# A helical minibinder against RsfS

A tryptophan on a β-strand marked the chosen site on RsfS, a ribosomal silencing factor from Gammaproteobacteria. Around it lay a largely hydrophobic patch, bordered by acidic side chains and a serine-bearing loop.

Target sequence: MNLVDFLVNKLDDLKGTDILTLDVRGKSSITDHMILCTGTSSRHVMSLAQKLIDESKQAGVETFGEEGKATADWVVVDFGQAIVHIMQADSREMYQLEKLWG

Starting binder sequence: PSVRQLEKLVNALPAWLAVVLGAVGRVIYRERGEEVLREHERLARRQLAGDEEAARELIELLRRNVDPMMVREVQQLVDAYFEARRALEEARRQ

Computed backbone of the complex, before any changes:
Amino acid sequence: MNLVDFLVNKLDDLKGTDILTLDVRGKSSITDHMILCTGTSSRHVMSLAQKLIDESKQAGVETFGEEGKATADWVVVDFGQAIVHIMQADSREMYQLEKLWG
Amino acid sequence: PSVRQLEKLVNALPAWLAVVLGAVGRVIYRERGEEVLREHERLARRQLAGDEEAARELIELLRRNVDPMMVREVQQLVDAYFEARRALEEARRQ
């Protein structure tokens, strides 16, 4: 299972919603894919991020960075070839990140 | 946008920018070495703390050391962050 499919499946299992994958090859020098996911609350966003990291480690998938858990409005996790953005709905609507690379 | 929405944006954008600057730092270390990385990290910390002069210095460092697409990506996020901060200050005066 490739990295993007693994991450999307885990976010879905953890009840993340509005999961969107953006192929940013040729549009970004930072990563190959952006994965956007909505959580229902600060607690859900934090739980999604932490469980995704923990399950990735158990599966031998390395993380290179993680930021934003203190407020859990928008948490970003760097898996190298993919970066996962986990946001509450109001933050996701305000930022409209999918329009930047979509 | 409301003061509360702008506060959330100003508090959240540093997270994405920090991840991006971490990825850029890995490129700098690989291609330029530890001395340039140390300067990158110093400027990145000040910029993330809201120092707009450090942000300008950081962009100049990047122009000398990484490819233009990466500079553009960092510049866009830095601009978005400081625009959000200015919008918040304006909203608070009203």

The 94-residue binder laid helix 1 across the target's Trp74 and set helix 4 against the loop carrying Ser28 and Ser29. All structures and binding effects described here, however plausible, were predicted rather than measured. Each mutant was built on the running best and compared with it, and only swaps that improved on it were carried forward.

## M70D+E73Y

In binder helix 4, Met70 touched the target's Ser29 and Ile30, while Glu73 hydrogen-bonded to both loop serines. Replacing the pair was predicted to be harmful. Asp70 took over bonding to the serines, and Tyr73 lay against the target's Ile30, Leu100 and Trp101. The relocated carboxylate may have been a poor substitute.

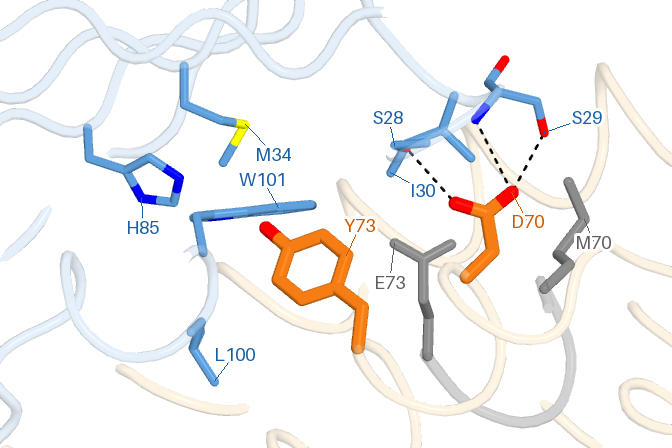
M70D+E73Y, with old side chains gray, new ones orange, and target residues including Ser28, Ser29 and Trp101 blue. The close-ups each come from a single predicted structure, whose polar contacts are dashed; some don't hold up in repeat predictions, and the text doesn't count them.

## L9E+E73D

The binder's Leu9, in helix 1, rested on the target's Met94 and Tyr95. Making it acidic while shortening the serine-binding Glu73 left the design less likely to bind, by the model. Glu9 lost Met94, and Asp73 kept a hydrogen bond to target Ser28 but none to Ser29. Either loss could have mattered.

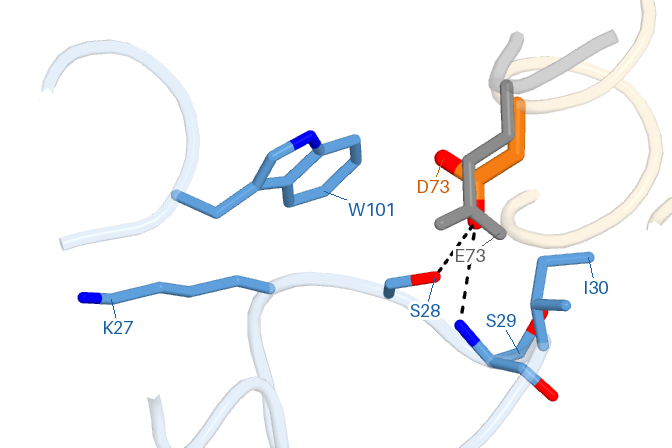
E73D beside the target's Ser28, Ser29 and Ile30.

## A18R+L61F

Binder Ala18 touched target Glu67, whereas Leu61, in binder helix 3, had no lasting target contact. These swaps were predicted to be harmless but no improvement. Arg18 formed a salt bridge with Glu67, perhaps earning no more than it cost to shed water from both charges.

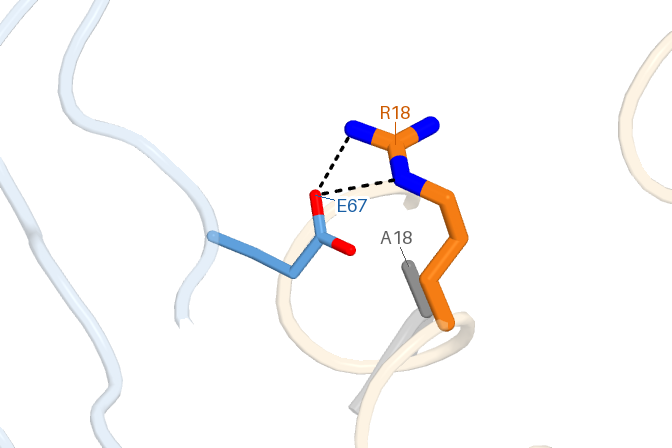
A18R beside the target's Glu67.

## L9F+E73D

Binder Leu9, against target Met94 and Tyr95, became aromatic, and Glu73 at the serine loop was again shortened. The model found this mutant less likely to bind. Phe9 retained both partners, while Asp73 bonded to target Ser28 and the Ser29 backbone but missed the Ser29 side chain. Aspartate's shorter reach was a plausible cause, though not an isolated one.

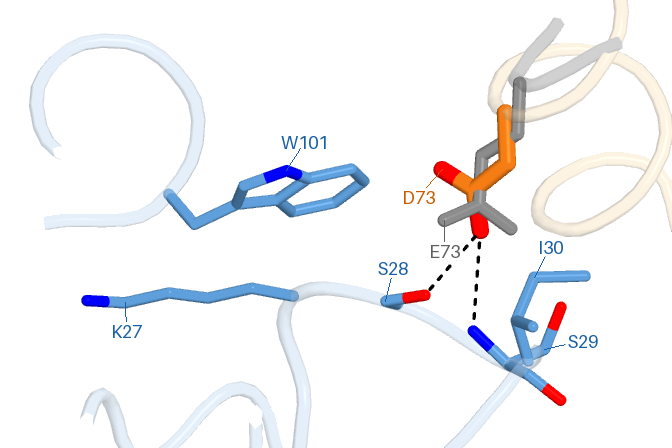
E73D with the target's Ser28, Ser29 and Trp101.

## A15L+V19F

Two helix 1 residues grew: Ala15, which touched target Glu67, and Val19, which sat on target Glu67, Val76 and Asp78. The combination was predicted to be very harmful. The binder could no longer be placed reliably, possibly because the added bulk kept its helix off the sheet.

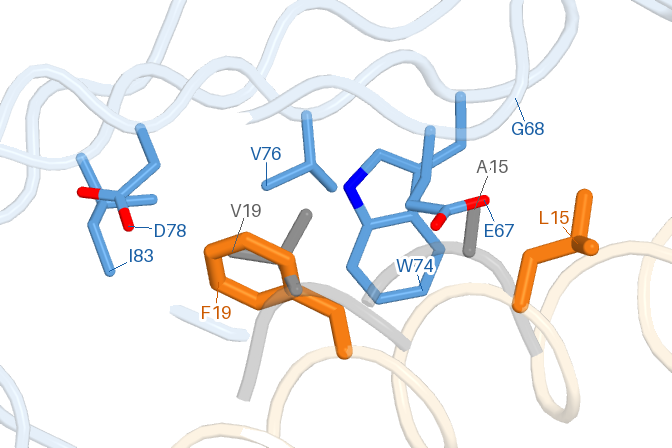
A15L+V19F near the target's Glu67, Trp74, Val76 and Asp78.

## V19R+E73T

Arginine replaced binder Val19 over the target's Val76 and its acidic neighbors, and threonine replaced Glu73 at the serine loop. By the model, binding became far less likely. No trustworthy arrangement emerged, so contacts could not explain the result; the nearby acids were apparently not enough to rescue this mutant.

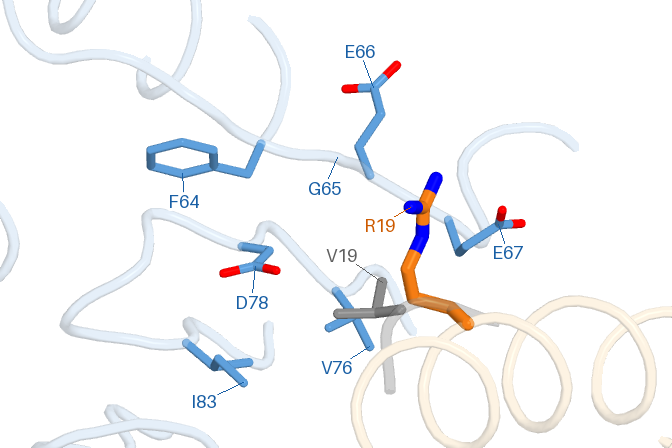
V19R near the target's Glu67, Val76 and Asp78.

## W16M+D67L

The binder's Trp16 spanned the target's Met34, Trp74, Val76, Ile83, His85 and Trp101, while its loop residue Asp67 had no regular partner there. Swapping both was predicted to be very harmful, and the complex became uncertain. Losing the broad ring or disturbing the binder loop could each have contributed.

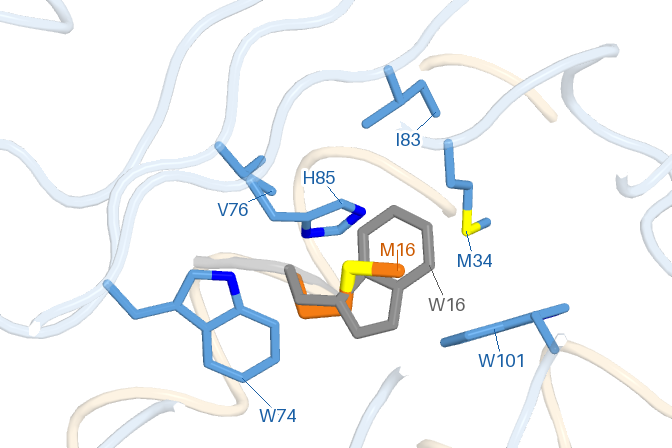
W16M among the target's Met34, Trp74, Ile83 and His85.

## A15L+E73W

Binder Ala15, beside target Glu67, again became leucine, and tryptophan replaced the serine-binding Glu73. This mutant was far less likely to bind, by the model, and found no dependable position. Crowding at the sheet and loss of the carboxylate were both possible causes.

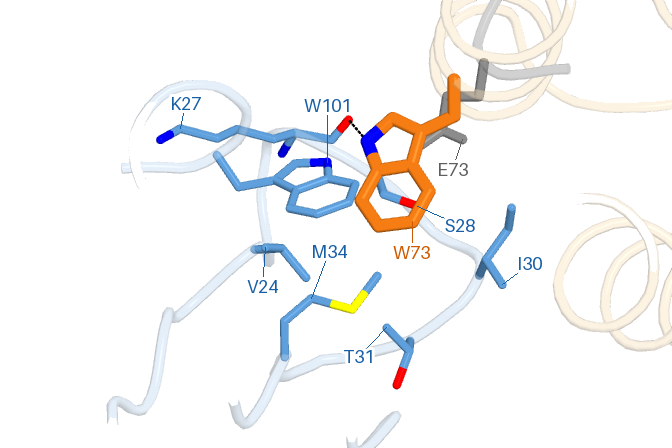
E73W near the target's Ser28, Ile30 and Trp101.

## A12G+E35A

Binder Ala12 lay against the target's Trp74 and Tyr95; Glu35, in helix 2, made no sustained target contact. Trimming both was predicted to be very helpful, and the mutant became the running best. Gly12 only grazed Trp74, while binder Lys8 and Glu73 gained packing against target Asp90 and Ser29, respectively. Removing a methyl group may have let the helix settle better, although E35A could also have been responsible.

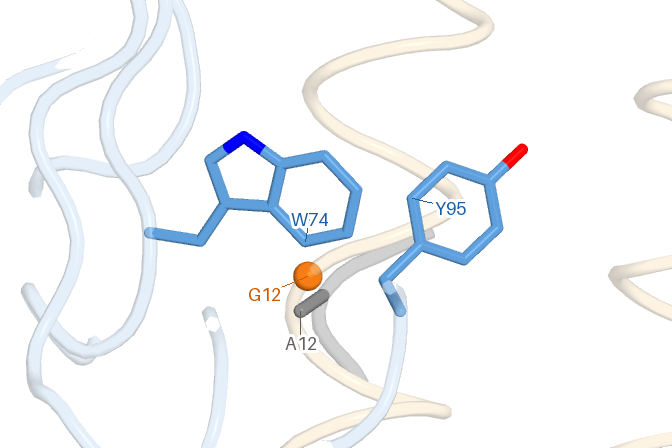
A12G beside the target's Trp74 and Tyr95.

## V19N+M69A

Binder Val19 covered target Glu67, Val76 and Asp78, and Met69 in helix 4 leaned on the loop serines. Their replacement made binding far less likely, by the model. Asn19 lost Glu67, and Ala69 scarcely reached target Ser29. A polar amide over hydrophobic Val76 was probably costly, and thinner loop packing may have added to it.

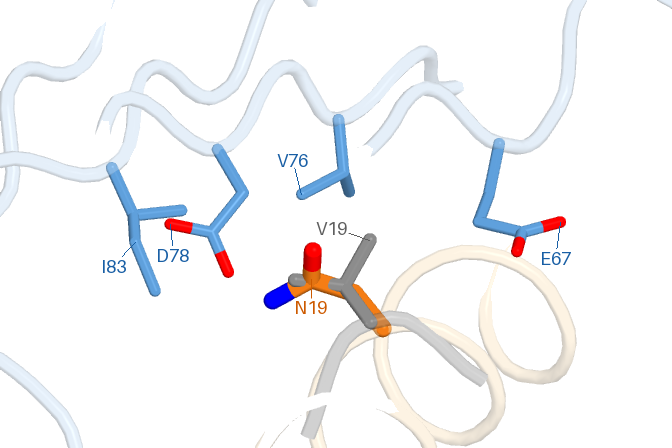
V19N near the target's Glu67, Val76 and Asp78.

## L61H+Y81F

Neither Leu61 in binder helix 3 nor Tyr81 in helix 4 consistently touched the target. The swaps were predicted to be helpful and joined the running best. The new residues also stayed off the target; elsewhere, binder Asn11 gained a hydrogen bond to target Asp73, and binder Lys8 lost its salt bridge to target Asp90. Any benefit was presumably indirect.

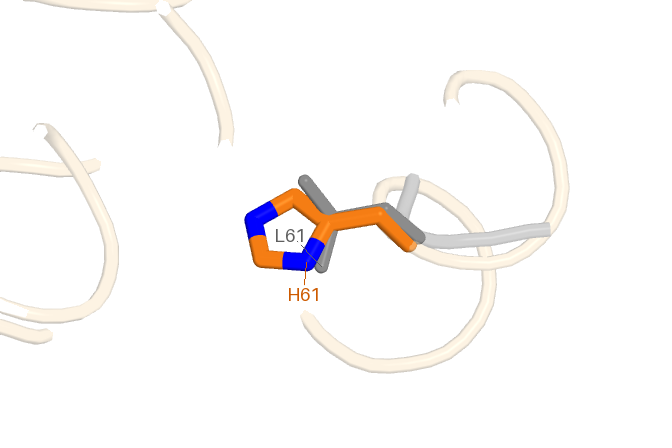
L61H, with no target residue close enough to draw.

## P14S+D67E

Pro14 in helix 1 and Asp67 in a binder loop likewise lacked stable target contacts. By the model, this mutant was more likely to bind, and it became the running best. Neither replacement engaged the target, but binder Lys8 regained its bridge to Asp90 while losing one to target Asp73, and binder Ala23 reached target Ile30. Removing proline may have regularized the helix, though that swap was not tested alone.

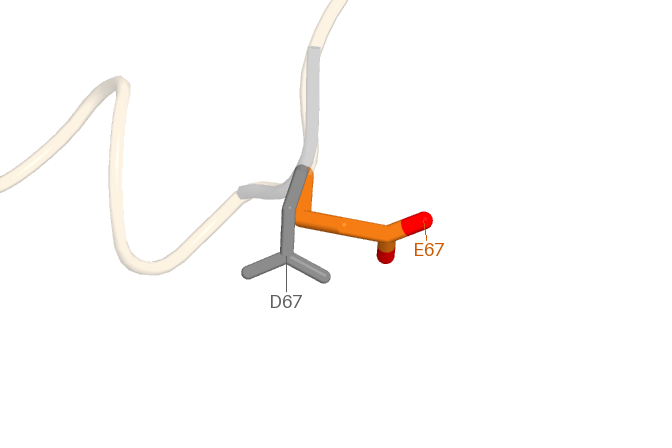
D67E, with no target residue within drawing range.

## Q5H+E73L

Binder Gln5 touched target Met94, and Glu73 hydrogen-bonded to the side chain and backbone of target Ser29. Changing both was predicted to be harmful. His5 kept Met94 and added target Asp90, while Leu73 touched only target Ile30. The lost hydrogen bonds seemed the likelier cause.

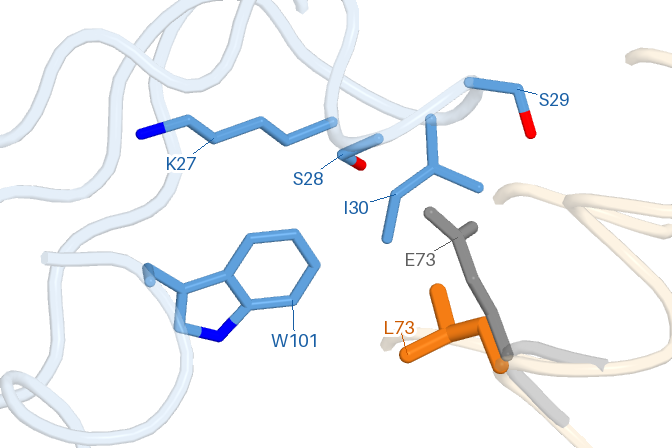
E73L beside the target's Ser28, Ser29 and Ile30.

## L9K+L13F

The binder's Leu9 rested on target Met94 and Tyr95, and its Leu13 on Trp74 and Tyr95. The resulting mutant was less likely to bind, by the model. Lys9 made a backbone hydrogen bond with Tyr95 but lost Met94, and Phe13 kept only Trp74. The leucines probably covered this nonpolar surface better.

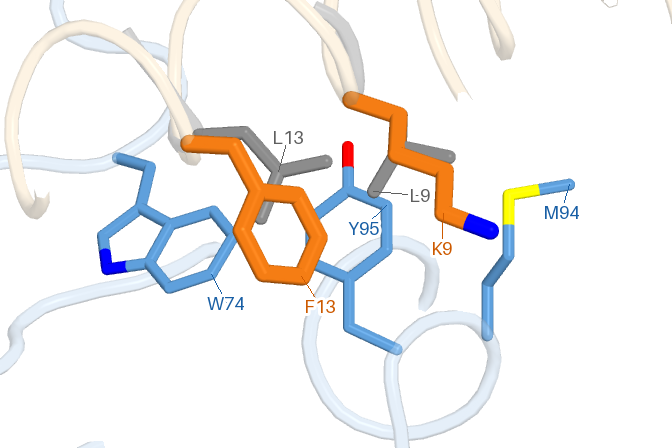
L9K+L13F against the target's Trp74, Met94 and Tyr95.

## E67D+L77F

The binder's own Glu67, without a steady target partner, reverted to aspartate, and Leu77 in helix 4, which brushed target Tyr95, became phenylalanine. The pair was predicted to be harmless, and the running best stood. Phe77 reached target Leu100, but binder Glu73 lost target Trp101, perhaps an even trade.

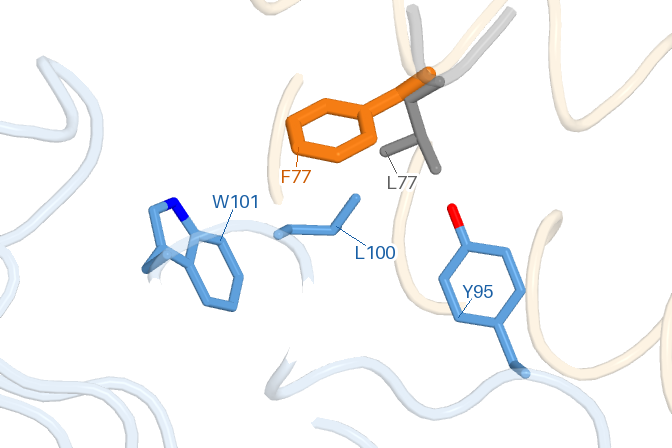
L77F near the target's Tyr95, Leu100 and Trp101.

## W16T+V20I

Binder Trp16 spread over target Met34, Trp74, Val76, Ile83 and His85, while Val20 met target Ile30. By the model, the mutant was about as likely to bind, so it was not kept. Thr16 touched only His85, Ile20 retained Ile30, and binder Arg4 gained a salt bridge to target Asp73. The large ring appeared dispensable in this background, although the other changes may have compensated.

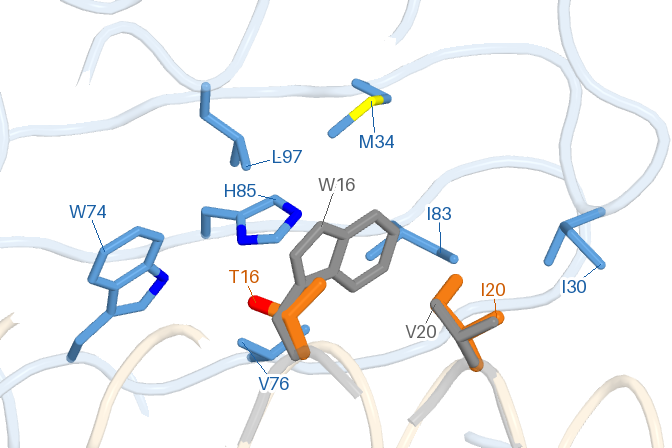
W16T+V20I with the target's Ile30, Trp74 and His85.

## A23Y+M69D

Binder Ala23 touched target Ile30, and Met69 lay along target Lys27, Ser28 and Ser29. These swaps were predicted to be harmless, leaving the running best unchanged. Tyr23 kept Ile30, while Asp69 merely skimmed Ser29. The methionine's packing thus seemed optional, which pointed toward Asn19 as the main problem in V19N+M69A.

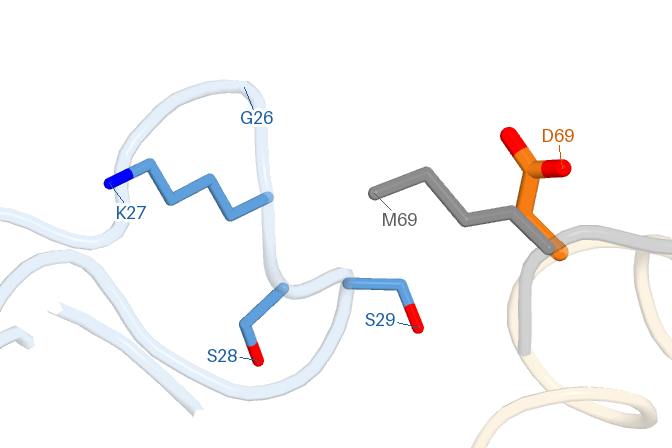
M69D beside the target's Gly26, Lys27, Ser28 and Ser29.

## V19K+E73D

Lysine replaced binder Val19 over target Glu67, Val76 and Asp78, and aspartate replaced Glu73 at the serines and target Trp101. The change was predicted to be very harmful. Lys19 formed a salt bridge with Asp78 and bonded to the backbone of target Phe64, but binder Arg26 lost its hold on Phe64. Asp73 bonded to both serines and left Trp101. Lysine may have competed with Arg26 while placing charge over a nonpolar spot.

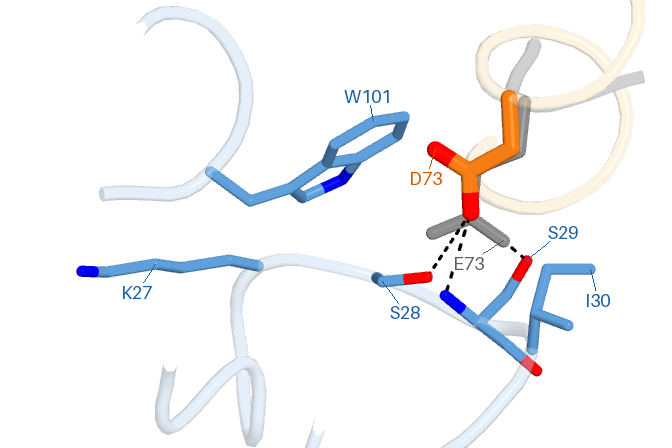
E73D near the target's Ser28, Ser29 and Trp101.

## The resulting design

The overall best carried A12G+P14S+E35A+L61H+D67E+Y81F. By the model, it was far more likely to bind than the starting design, and its interface was confidently predicted.

Final binder sequence: PSVRQLEKLVNGLSAWLAVVLGAVGRVIYRERGEAVLREHERLARRQLAGDEEAARELIEHLRRNVEPMMVREVQQLVDAFFEARRALEEARRQ

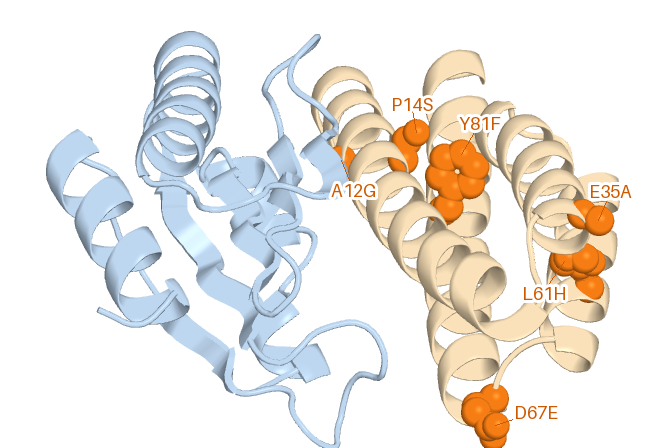
The final complex, with the target pale blue, the binder pale orange and side chains differing from the start as orange spheres.

## What the target asked of a binder

The predictions favored compact side chains where helix 1 crossed the sheet: Gly12 by the target's Trp74, Ala15 by its Glu67, and Val19 over its Val76. They also favored leucines at binder positions 9 and 13, covering target Met94, Tyr95 and Trp74, and glutamate at 73, hydrogen-bonded to target Ser29. At the rim, the binder's Lys8 and Arg26 paired with target Asp90 and Asp78, though neither was varied.

Contact alone was a poor guide. The binder's Trp16 and Met69 could each be replaced in one pairing without predicted loss, while most retained swaps lay outside the interface. Because swaps always came in pairs, individual preferences remained inferences. The predictions most consistently argued against bulky, polar or charged residues at binder position 19, leucine at 15, and any tested departure from Leu9 or Glu73, even the modest shortening of glutamate to aspartate.